The target is a bacteriophage protein from Enterobacterales, or possibly one domain of it: MFIPTDILRAALLCVAGEKETREYLKGVYITPTHIKATDGRALVMMEHGCEVGNDIDGVFVFDGDIPDEAVEAEMTAIIADGGNWYAVHYDENEKPICSNMLELLDCQYPDFSKVLPPDPEQCDELPMFGAQLLALPYLMFRHGFGPVKFKPYGKRAPCQLLLDPATNHLYGNPFLVIMPLHSNAFELCQEALNEKGI

The starting binder is a nanobody, numbered sequentially along its chain: QVQLVESGGGLVQAGGSLRLSCAASRSIFSISIMGWYRQAPGKQRELVADILLMGIPNYADSVKGRFTIARDNAKNTAYLQMNSLKPEDTAVYYCNAQIPGIEPESLWGQGTQVTVSS

Predicted complex (target, then binder):
Amino acid sequence: MFIPTDILRAALLCVAGEKETREYLKGVYITPTHIKATDGRALVMMEHGCEVGNDIDGVFVFDGDIPDEAVEAEMTAIIADGGNWYAVHYDENEKPICSNMLELLDCQYPDFSKVLPPDPEQCDELPMFGAQLLALPYLMFRHGFGPVKFKPYGKRAPCQLLLDPATNHLYGNPFLVIMPLHSNAFELCQEALNEKGI
Amino acid sequence: QVQLVESGGGLVQAGGSLRLSCAASRSIFSISIMGWYRQAPGKQRELVADILLMGIPNYADSVKGRFTIARDNAKNTAYLQMNSLKPEDTAVYYCNAQIPGIEPESLWGQGTQVTVSS
């Protein structure tokens, strides 16, 4: 299976870090048609555009980030060899640059099909978000200048981030959702500072 | 200072049901993935079920179809409904609250015993 390296890199920005104890949150879920990732506060799903007839359907944990050597990689192959799994990154001339070792997890993966409520709640207040979540479109989509439209489903409900047509074309129609903070987020921050004696 | 308060464990016959509850402070619950882990004697602790902030549940294969996890954000409480219990489900069940992010922070309950007799 070949996946655009930029799509894979975007998905990897949405996985949980090394200290996560839930193994399935550290991996990307690759299906015959899509790549999916979540860290529990954000999720992304993208069409990887690989031809039908591939058999890959699994949660893969990468041994680390895609190496800096592969920053300009065009395509990444997800392959099994000798009972091990690899992501091999290729340049625009189909030459291998480097690889990641993968672990294929024996686990279930959350179903994203019902993450959004059927109807948006009417809400006069804008939801609040963590700054790291607001950065995701900039970090994921390397073109940097596309508008992002917020589609909130309520004050404490998921918010879909809608992307520009060029990003949708290049990144397989990203389905990107972030969770808002609690409405008293600034009050909670102040309480935490007080508990630390600051 | 942060506490997770678990309840609902006990002794039950095979095929029976139990409902576990885990209450947390509003400040922790509202930003956490809520979950249940279990540990049988001589075995490693394993994930049973969790539920993301978005309300998306996930289950271990061994409990899928028998157990249901839910979160009540108004009561800051997570529930594990355990149906069709088997002797293999006998374990100490631990509530977990994990704040997601680059460096996730986990909080654990004291554990509640579930014993399924044949």

All structures and changes in binding described here are computed from modelled interfaces, not measured.

## Mutant 1: Leu52Val

Leu52Val shortens a CDR2 side chain whose contacts are unknown, since the starting binder cannot be placed reliably on the target. The predicted effect on binding is unfavorable. The mutant's placement is also uncertain, so no contact can explain the result, and Leu52 stays.

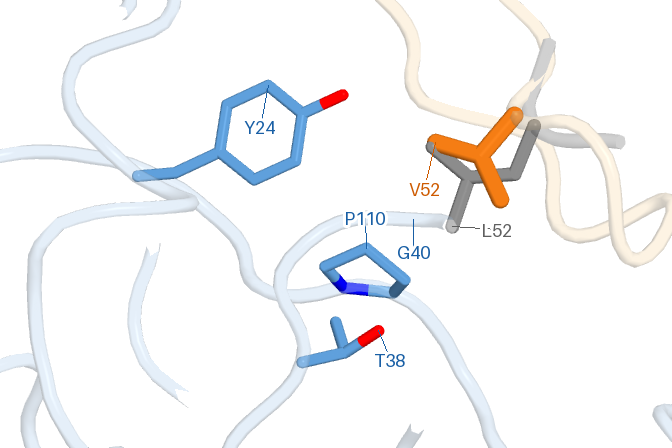
Leu52Val near target Tyr24, Thr38, Gly40 and Pro110, with the old side chain gray, the new one orange and target residues blue. Throughout, dashed lines are the polar contacts of just the one model drawn; a bond that most other predictions lack is treated as absent in the text.

## Mutant 2: Phe29Leu

Phe29Leu replaces an aromatic CDR1 residue, again without dependable contacts. With this substitution, binding is expected to strengthen greatly. The binder now takes a well-defined position, with Leu29 against target Ala185, Leu188 and Cys189 and its backbone hydrogen-bonded to that of target His182. This nonpolar helical patch probably accommodates a branched aliphatic chain more readily than a rigid ring. The mutant becomes the best design so far.

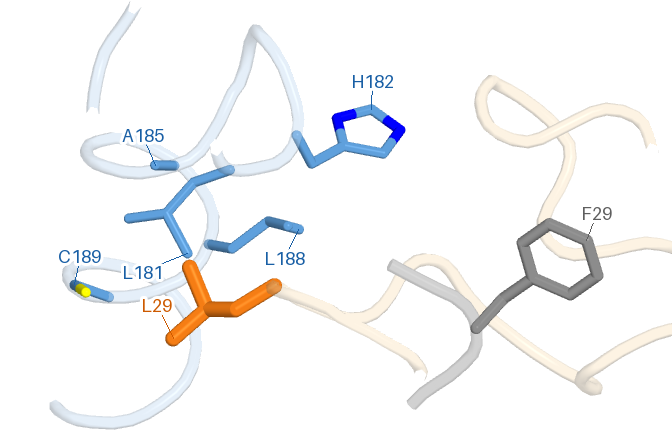
Phe29Leu beside target His182, Ala185, Leu188 and Cys189, with the old binder superposed on the new pose.

## Mutant 3: Leu53Ser and Met54Phe

Both substitutions lie in CDR2. Leu53 contacts target Arg41 and Met179 and shares a backbone hydrogen bond with Gly40, while Met54 lies against target Gly40 to Leu43, Val115 and Met179. The modelled complex is likely tighter than with the best design so far.

Ser53 gives up the leucine's packing but adds a second hydrogen bond to the Gly40 backbone. Phe54 keeps the methionine's partners and reaches target Pro158, Val177 and Ile178, and binder Tyr37 gains a hydrogen bond to target Thr21. Fuller occupation of a hydrophobic pocket is a plausible cause, although neither substitution can be credited alone. Both are carried forward.

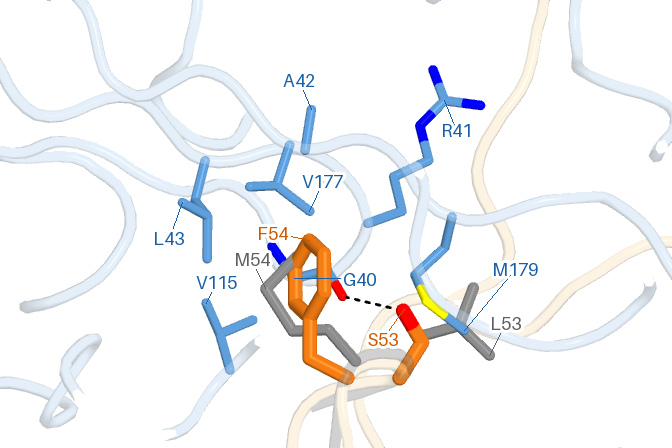
Leu53Ser and Met54Phe among target Gly40 to Leu43, Val115, Val177 and Met179.

## Mutant 4: Ser32Arg

Ser32Arg puts a long, positive side chain where a small CDR1 residue rests on target Gly40 and Arg41. The prediction for binding is strongly unfavorable. Arg32 forms a salt bridge with target Glu20 and a hydrogen bond to the Asp39 backbone, and some contacts appear elsewhere. However, binder Tyr37, Leu52 and Ala74 lose their contacts with target Thr21, Leu25 and His182, respectively. The added bulk may shift the binder at a cost the salt bridge cannot repay. Ser32 is retained.

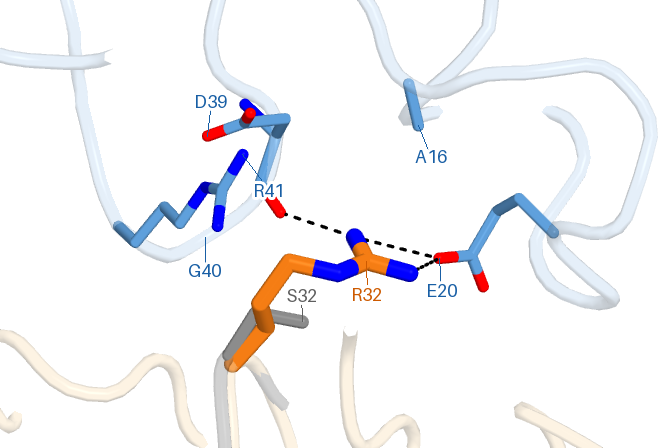
Ser32Arg near target Glu20, Asp39, Gly40 and Arg41.

## Mutant 5: Gly101Asp

Gly101Asp adds an acid to a CDR3 position that only grazes target Arg41 and Gln132. Predicted binding remains essentially unchanged. Asp101 pairs with Arg41, and binder Glu103 with target Lys196, while binder Leu52 and Ala74 lose contacts. These changes may cancel, particularly as salt bridges must compete with water. The substitution is not adopted.

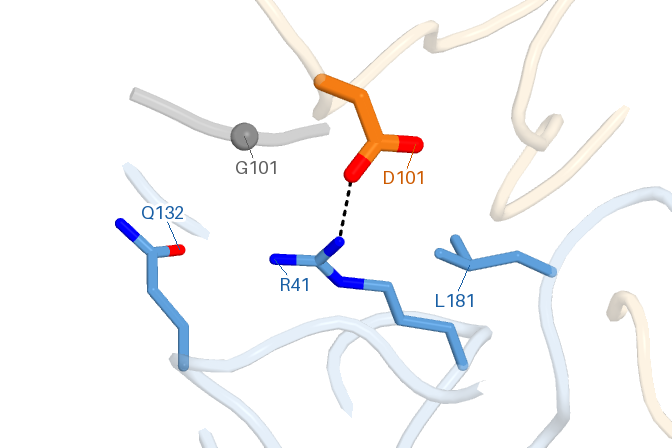
Gly101Asp near target Arg41, Gln132 and Leu181.

## Mutant 6: Gln98Asp

Gln98Asp places a negative charge on a CDR3 residue that lies against target Glu20. The predicted complex is likely much looser than with the best design so far. Asp98 gains a salt bridge to target Arg22 but sits close to the like-charged Glu20, and binder Tyr37 and Trp108 both lose contact with target Thr21. Repulsion probably unsettles the binder's hold on this loop. Gln98 stays.

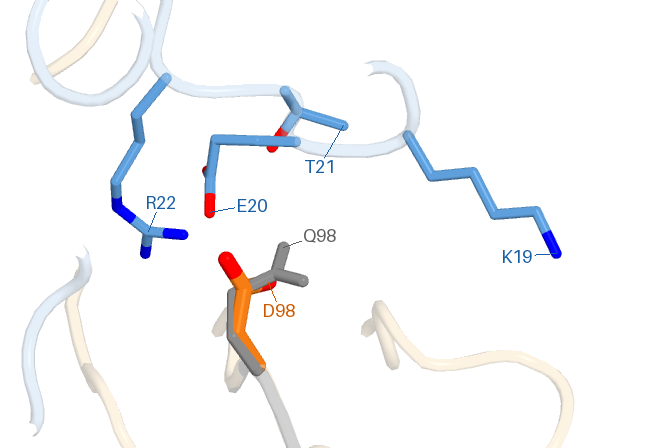
Gln98Asp beside target Lys19, Glu20, Thr21 and Arg22.

## Mutant 7: Ser53Gly and Gln98Phe

Ser53Gly removes a side chain from the CDR2 residue that bonds twice to target Gly40, and Gln98Phe puts a ring at the CDR3 contact with target Glu20. The computed effect on binding is unfavorable. Gly53 keeps only the bond between backbones, and Phe98 lies against target Lys19 and Glu20. Binder Tyr37 loses target Thr21 and Arg22, and binder Ser32 loses Arg41. The missing hydroxyl, the ring among charged residues, or both could be responsible. Neither substitution is kept.

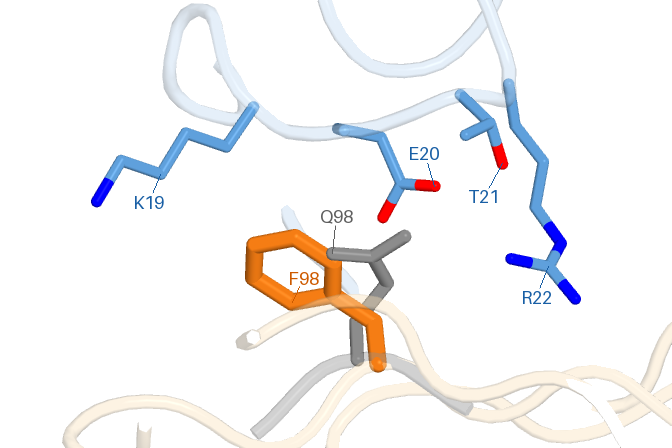
Gln98Phe beside target Lys19, Glu20, Thr21 and Arg22.

## Mutant 8: Ser27Tyr and Asn96Lys

Ser27Tyr enlarges a CDR1 residue touching target Leu188, while Asn96Lys replaces a CDR3 residue hydrogen-bonded to target Arg22. With both applied, binding is expected to weaken sharply. The binder no longer has a reliable placement, so its new contacts are unknown. Tyrosine may crowd the helix, or lysine may repel Arg22, but the two effects cannot be separated. Both original residues remain.

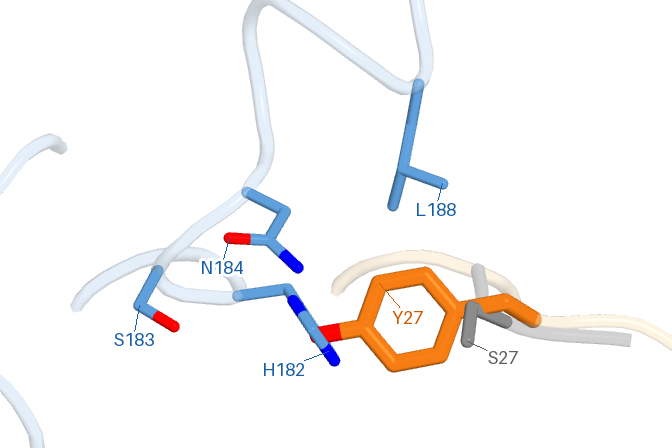
Ser27Tyr near target His182, Ser183, Asn184 and Leu188, with the mutant superposed on the earlier design's pose.

## Mutant 9: Phe54Tyr

Phe54Tyr adds a hydroxyl to the CDR2 ring that occupies the target pocket lined by Ala42, Leu43, Val115, Pro158 and Val177 to Met179. The modelled complex is likely far looser than with the best design so far. Tyr54 hydrogen-bonds to the Ala42 backbone but no longer reaches Pro158, Val177 or Ile178. The pocket appears to favor a nonpolar side chain, and satisfying the hydroxyl may draw the ring away from those residues. Phe54 is retained.

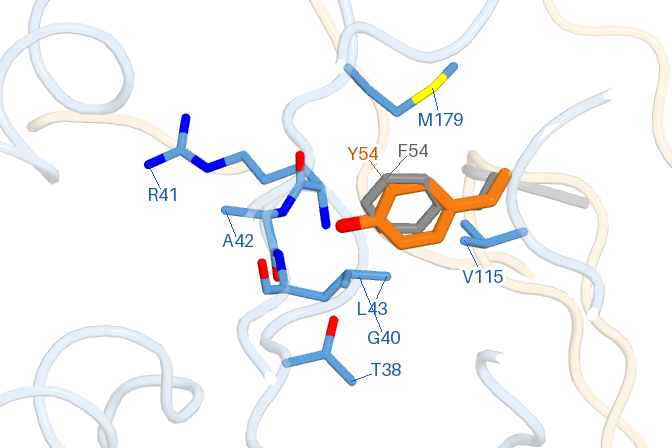
Phe54Tyr among target Gly40 to Leu43, Val115 and Met179.

## Mutant 10: Ile33Val

Ile33Val trims one carbon from a CDR1 side chain that rests on target Arg22 and Leu25. The predicted effect on binding is favorable. Val33 keeps both partners, and the only contact change is that binder Phe54 loses target Ile178. The contacts do not explain the gain, although the smaller side chain may fit more easily. This mutant becomes the best design so far.

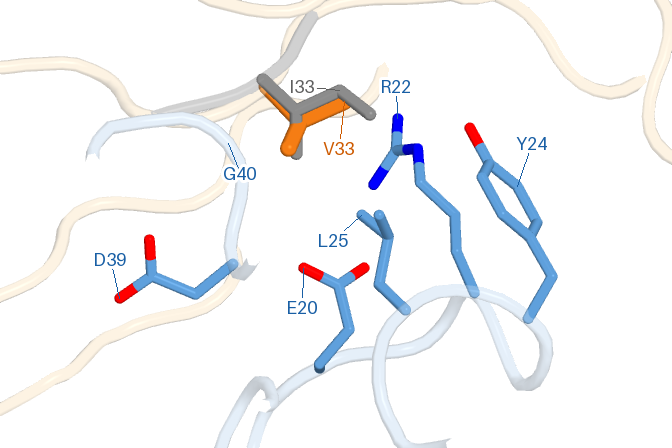
Ile33Val near target Arg22, Tyr24, Leu25 and Gly40.

## Mutant 11: Gln98Asp and Pro100Glu

These substitutions add two acids to CDR3, where Gln98 touches target Glu20 and Pro100 touches target Arg41. Together they are expected to weaken binding. Asp98 and Glu100 form salt bridges with target Arg22 and Arg41, respectively, but Asp98 again lies near Glu20, and binder Ser32, Tyr37 and Leu52 each lose a contact. Repulsion at position 98 may suffice to explain the decline, leaving the effect of Glu100 unresolved. Neither is adopted.

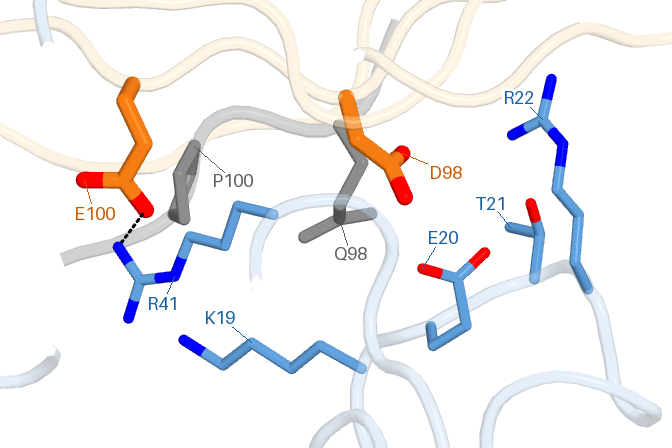
Gln98Asp and Pro100Glu near target Lys19 to Arg22 and Arg41.

## Mutant 12: Ile28Val and Gln98Asp

Ile28Val shortens a CDR1 residue that only brushes target His182 and Leu188, and Gln98Asp alters the CDR3 contact with target Glu20. The predicted complex is likely looser than with the best design so far. Val28 remains peripheral, whereas Asp98 again combines attraction to target Arg22 with proximity to Glu20. Binder Ser106 gains a hydrogen bond to target Thr21, but Tyr37 loses its own, and binder Pro104 leaves target Lys19. The aspartate is the likelier cause, and both substitutions are discarded.

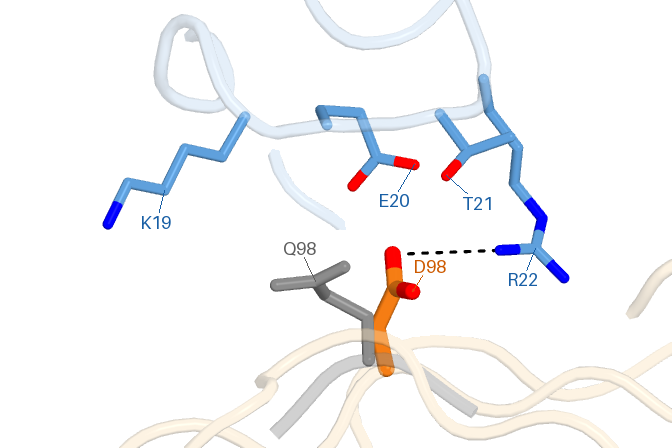
Gln98Asp of this double mutant beside target Lys19 to Arg22.

## Mutant 13: Val33Glu

Val33Glu introduces an acid at the CDR1 contact with target Arg22 and Leu25. The computed effect on binding is unfavorable. Glu33 still touches both, but it approaches target Glu20 without forming a salt bridge to Arg22, and binder Tyr37 loses its bond to target Thr21. Given that valine also outperforms isoleucine, the site seems to suit a compact, uncharged side chain. Val33 stays.

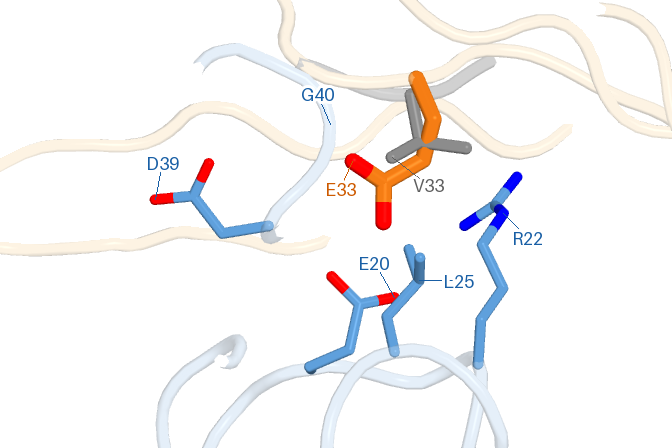
Val33Glu near target Glu20, Arg22 and Leu25.

## Mutant 14: Leu29Glu and Ser106Leu

Leu29Glu charges the CDR1 residue lying on target Ala185, Leu188 and Cys189, while Ser106Leu enlarges a CDR3 residue that skims target Lys19 and Thr21. With this pair, binding is predicted to weaken. Glu29 keeps Ala185 and the backbone bond to target His182, and gains target Leu181, but loses Leu188 and Cys189. Leu106 settles against Thr21, while binder Pro104 loses Lys19. Lost hydrophobic packing at position 29 is a plausible cause, though Leu106 may contribute. Neither is carried forward.

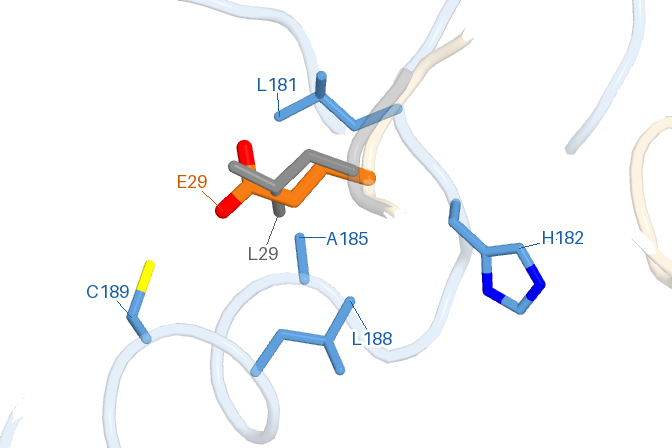
Leu29Glu near target Leu181, His182, Ala185, Leu188 and Cys189.

## Mutant 15: Gln98Asp with Val33 in place

Gln98Asp is now made alone in the Val33 design, where the CDR3 glutamine still touches target Glu20. The modelled complex is likely looser than with the best design so far. Asp98 again pairs with target Arg22 while lying near Glu20, and binder Tyr37 and Pro104 lose target Thr21 and Lys19, respectively. The aspartate alone is thus enough to lower predicted binding in both backgrounds, probably through repulsion. Gln98 is retained.

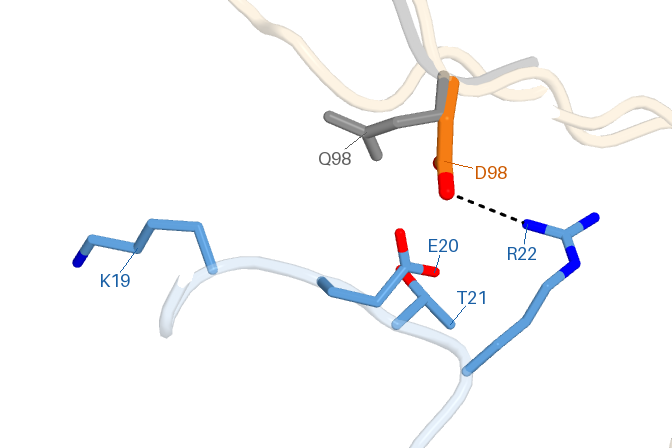
Gln98Asp in the Val33 design, beside target Lys19 to Arg22.

## Mutant 16: Ser106Tyr

Ser106Tyr places a large ring at a CDR3 position in marginal contact with target Lys19 and Thr21. The prediction for binding is unfavorable. Tyr106 lies against Lys19 and target Glu20 and hydrogen-bonds to the Glu20 backbone. Binder Gln98 exchanges its packing on Glu20 for a hydrogen bond, and binder Pro104 loses Lys19, as it does with Leu106. A larger residue here may displace existing contacts instead of adding to them. Ser106 stays.

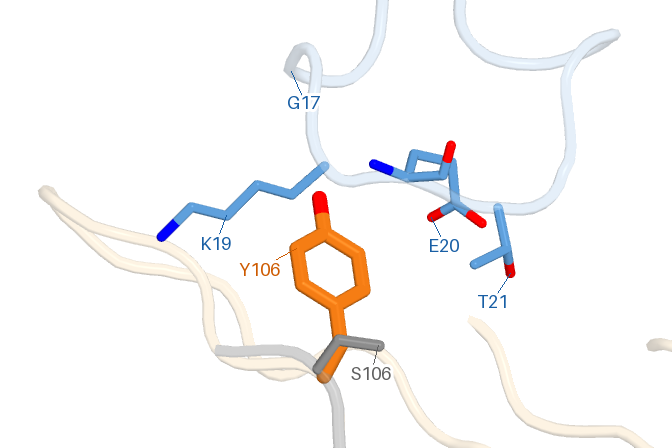
Ser106Tyr near target Gly17, Lys19, Glu20 and Thr21.

## The resulting design and the target's preferences

The best design overall is mutant 10, which carries Phe29Leu, Ile33Val, Leu53Ser and Met54Phe. Its interface is modelled with confidence, and its predicted binding is far better than that of the starting nanobody.

Its sequence is: QVQLVESGGGLVQAGGSLRLSCAASRSILSISVMGWYRQAPGKQRELVADILSFGIPNYADSVKGRFTIARDNAKNTAYLQMNSLKPEDTAVYYCNAQIPGIEPESLWGQGTQVTVSS

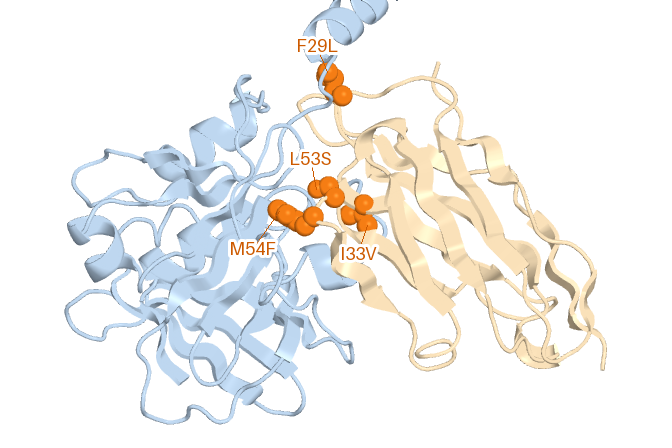
The final complex, with the target pale blue, the binder pale orange and side chains that differ from the start as orange spheres.

The predictions favor two hydrophobic anchors: leucine at binder position 29, on target Ala185, Leu188 and Cys189, and phenylalanine at 54, in the pocket formed by target Ala42, Leu43, Val115, Pro158, Val177 and Met179. Between them, compact residues are preferred, with Ser32 and Ser53 at target Gly40 and Val33 against target Arg22 and Leu25.

Along the target loop from Lys19 to Arg22, the predictions favor keeping neutral Gln98 beside Glu20, a small residue at binder position 106, and the hydrogen bonds from binder Tyr37 to Thr21 and Asn96 to Arg22. Salt bridges from binder Asp50 to target Arg22 and binder Arg26 to target Glu195 also feature in the model, although neither is tested by substitution.

The predictions disfavor a hydroxyl on the ring at binder position 54, bulk at 32 or 106, and acids at 33 or 98, where they approach target Glu20. No mutant that adds a salt bridge improves predicted binding, so close nonpolar fit and preservation of existing hydrogen bonds appear to serve this target better than added charge.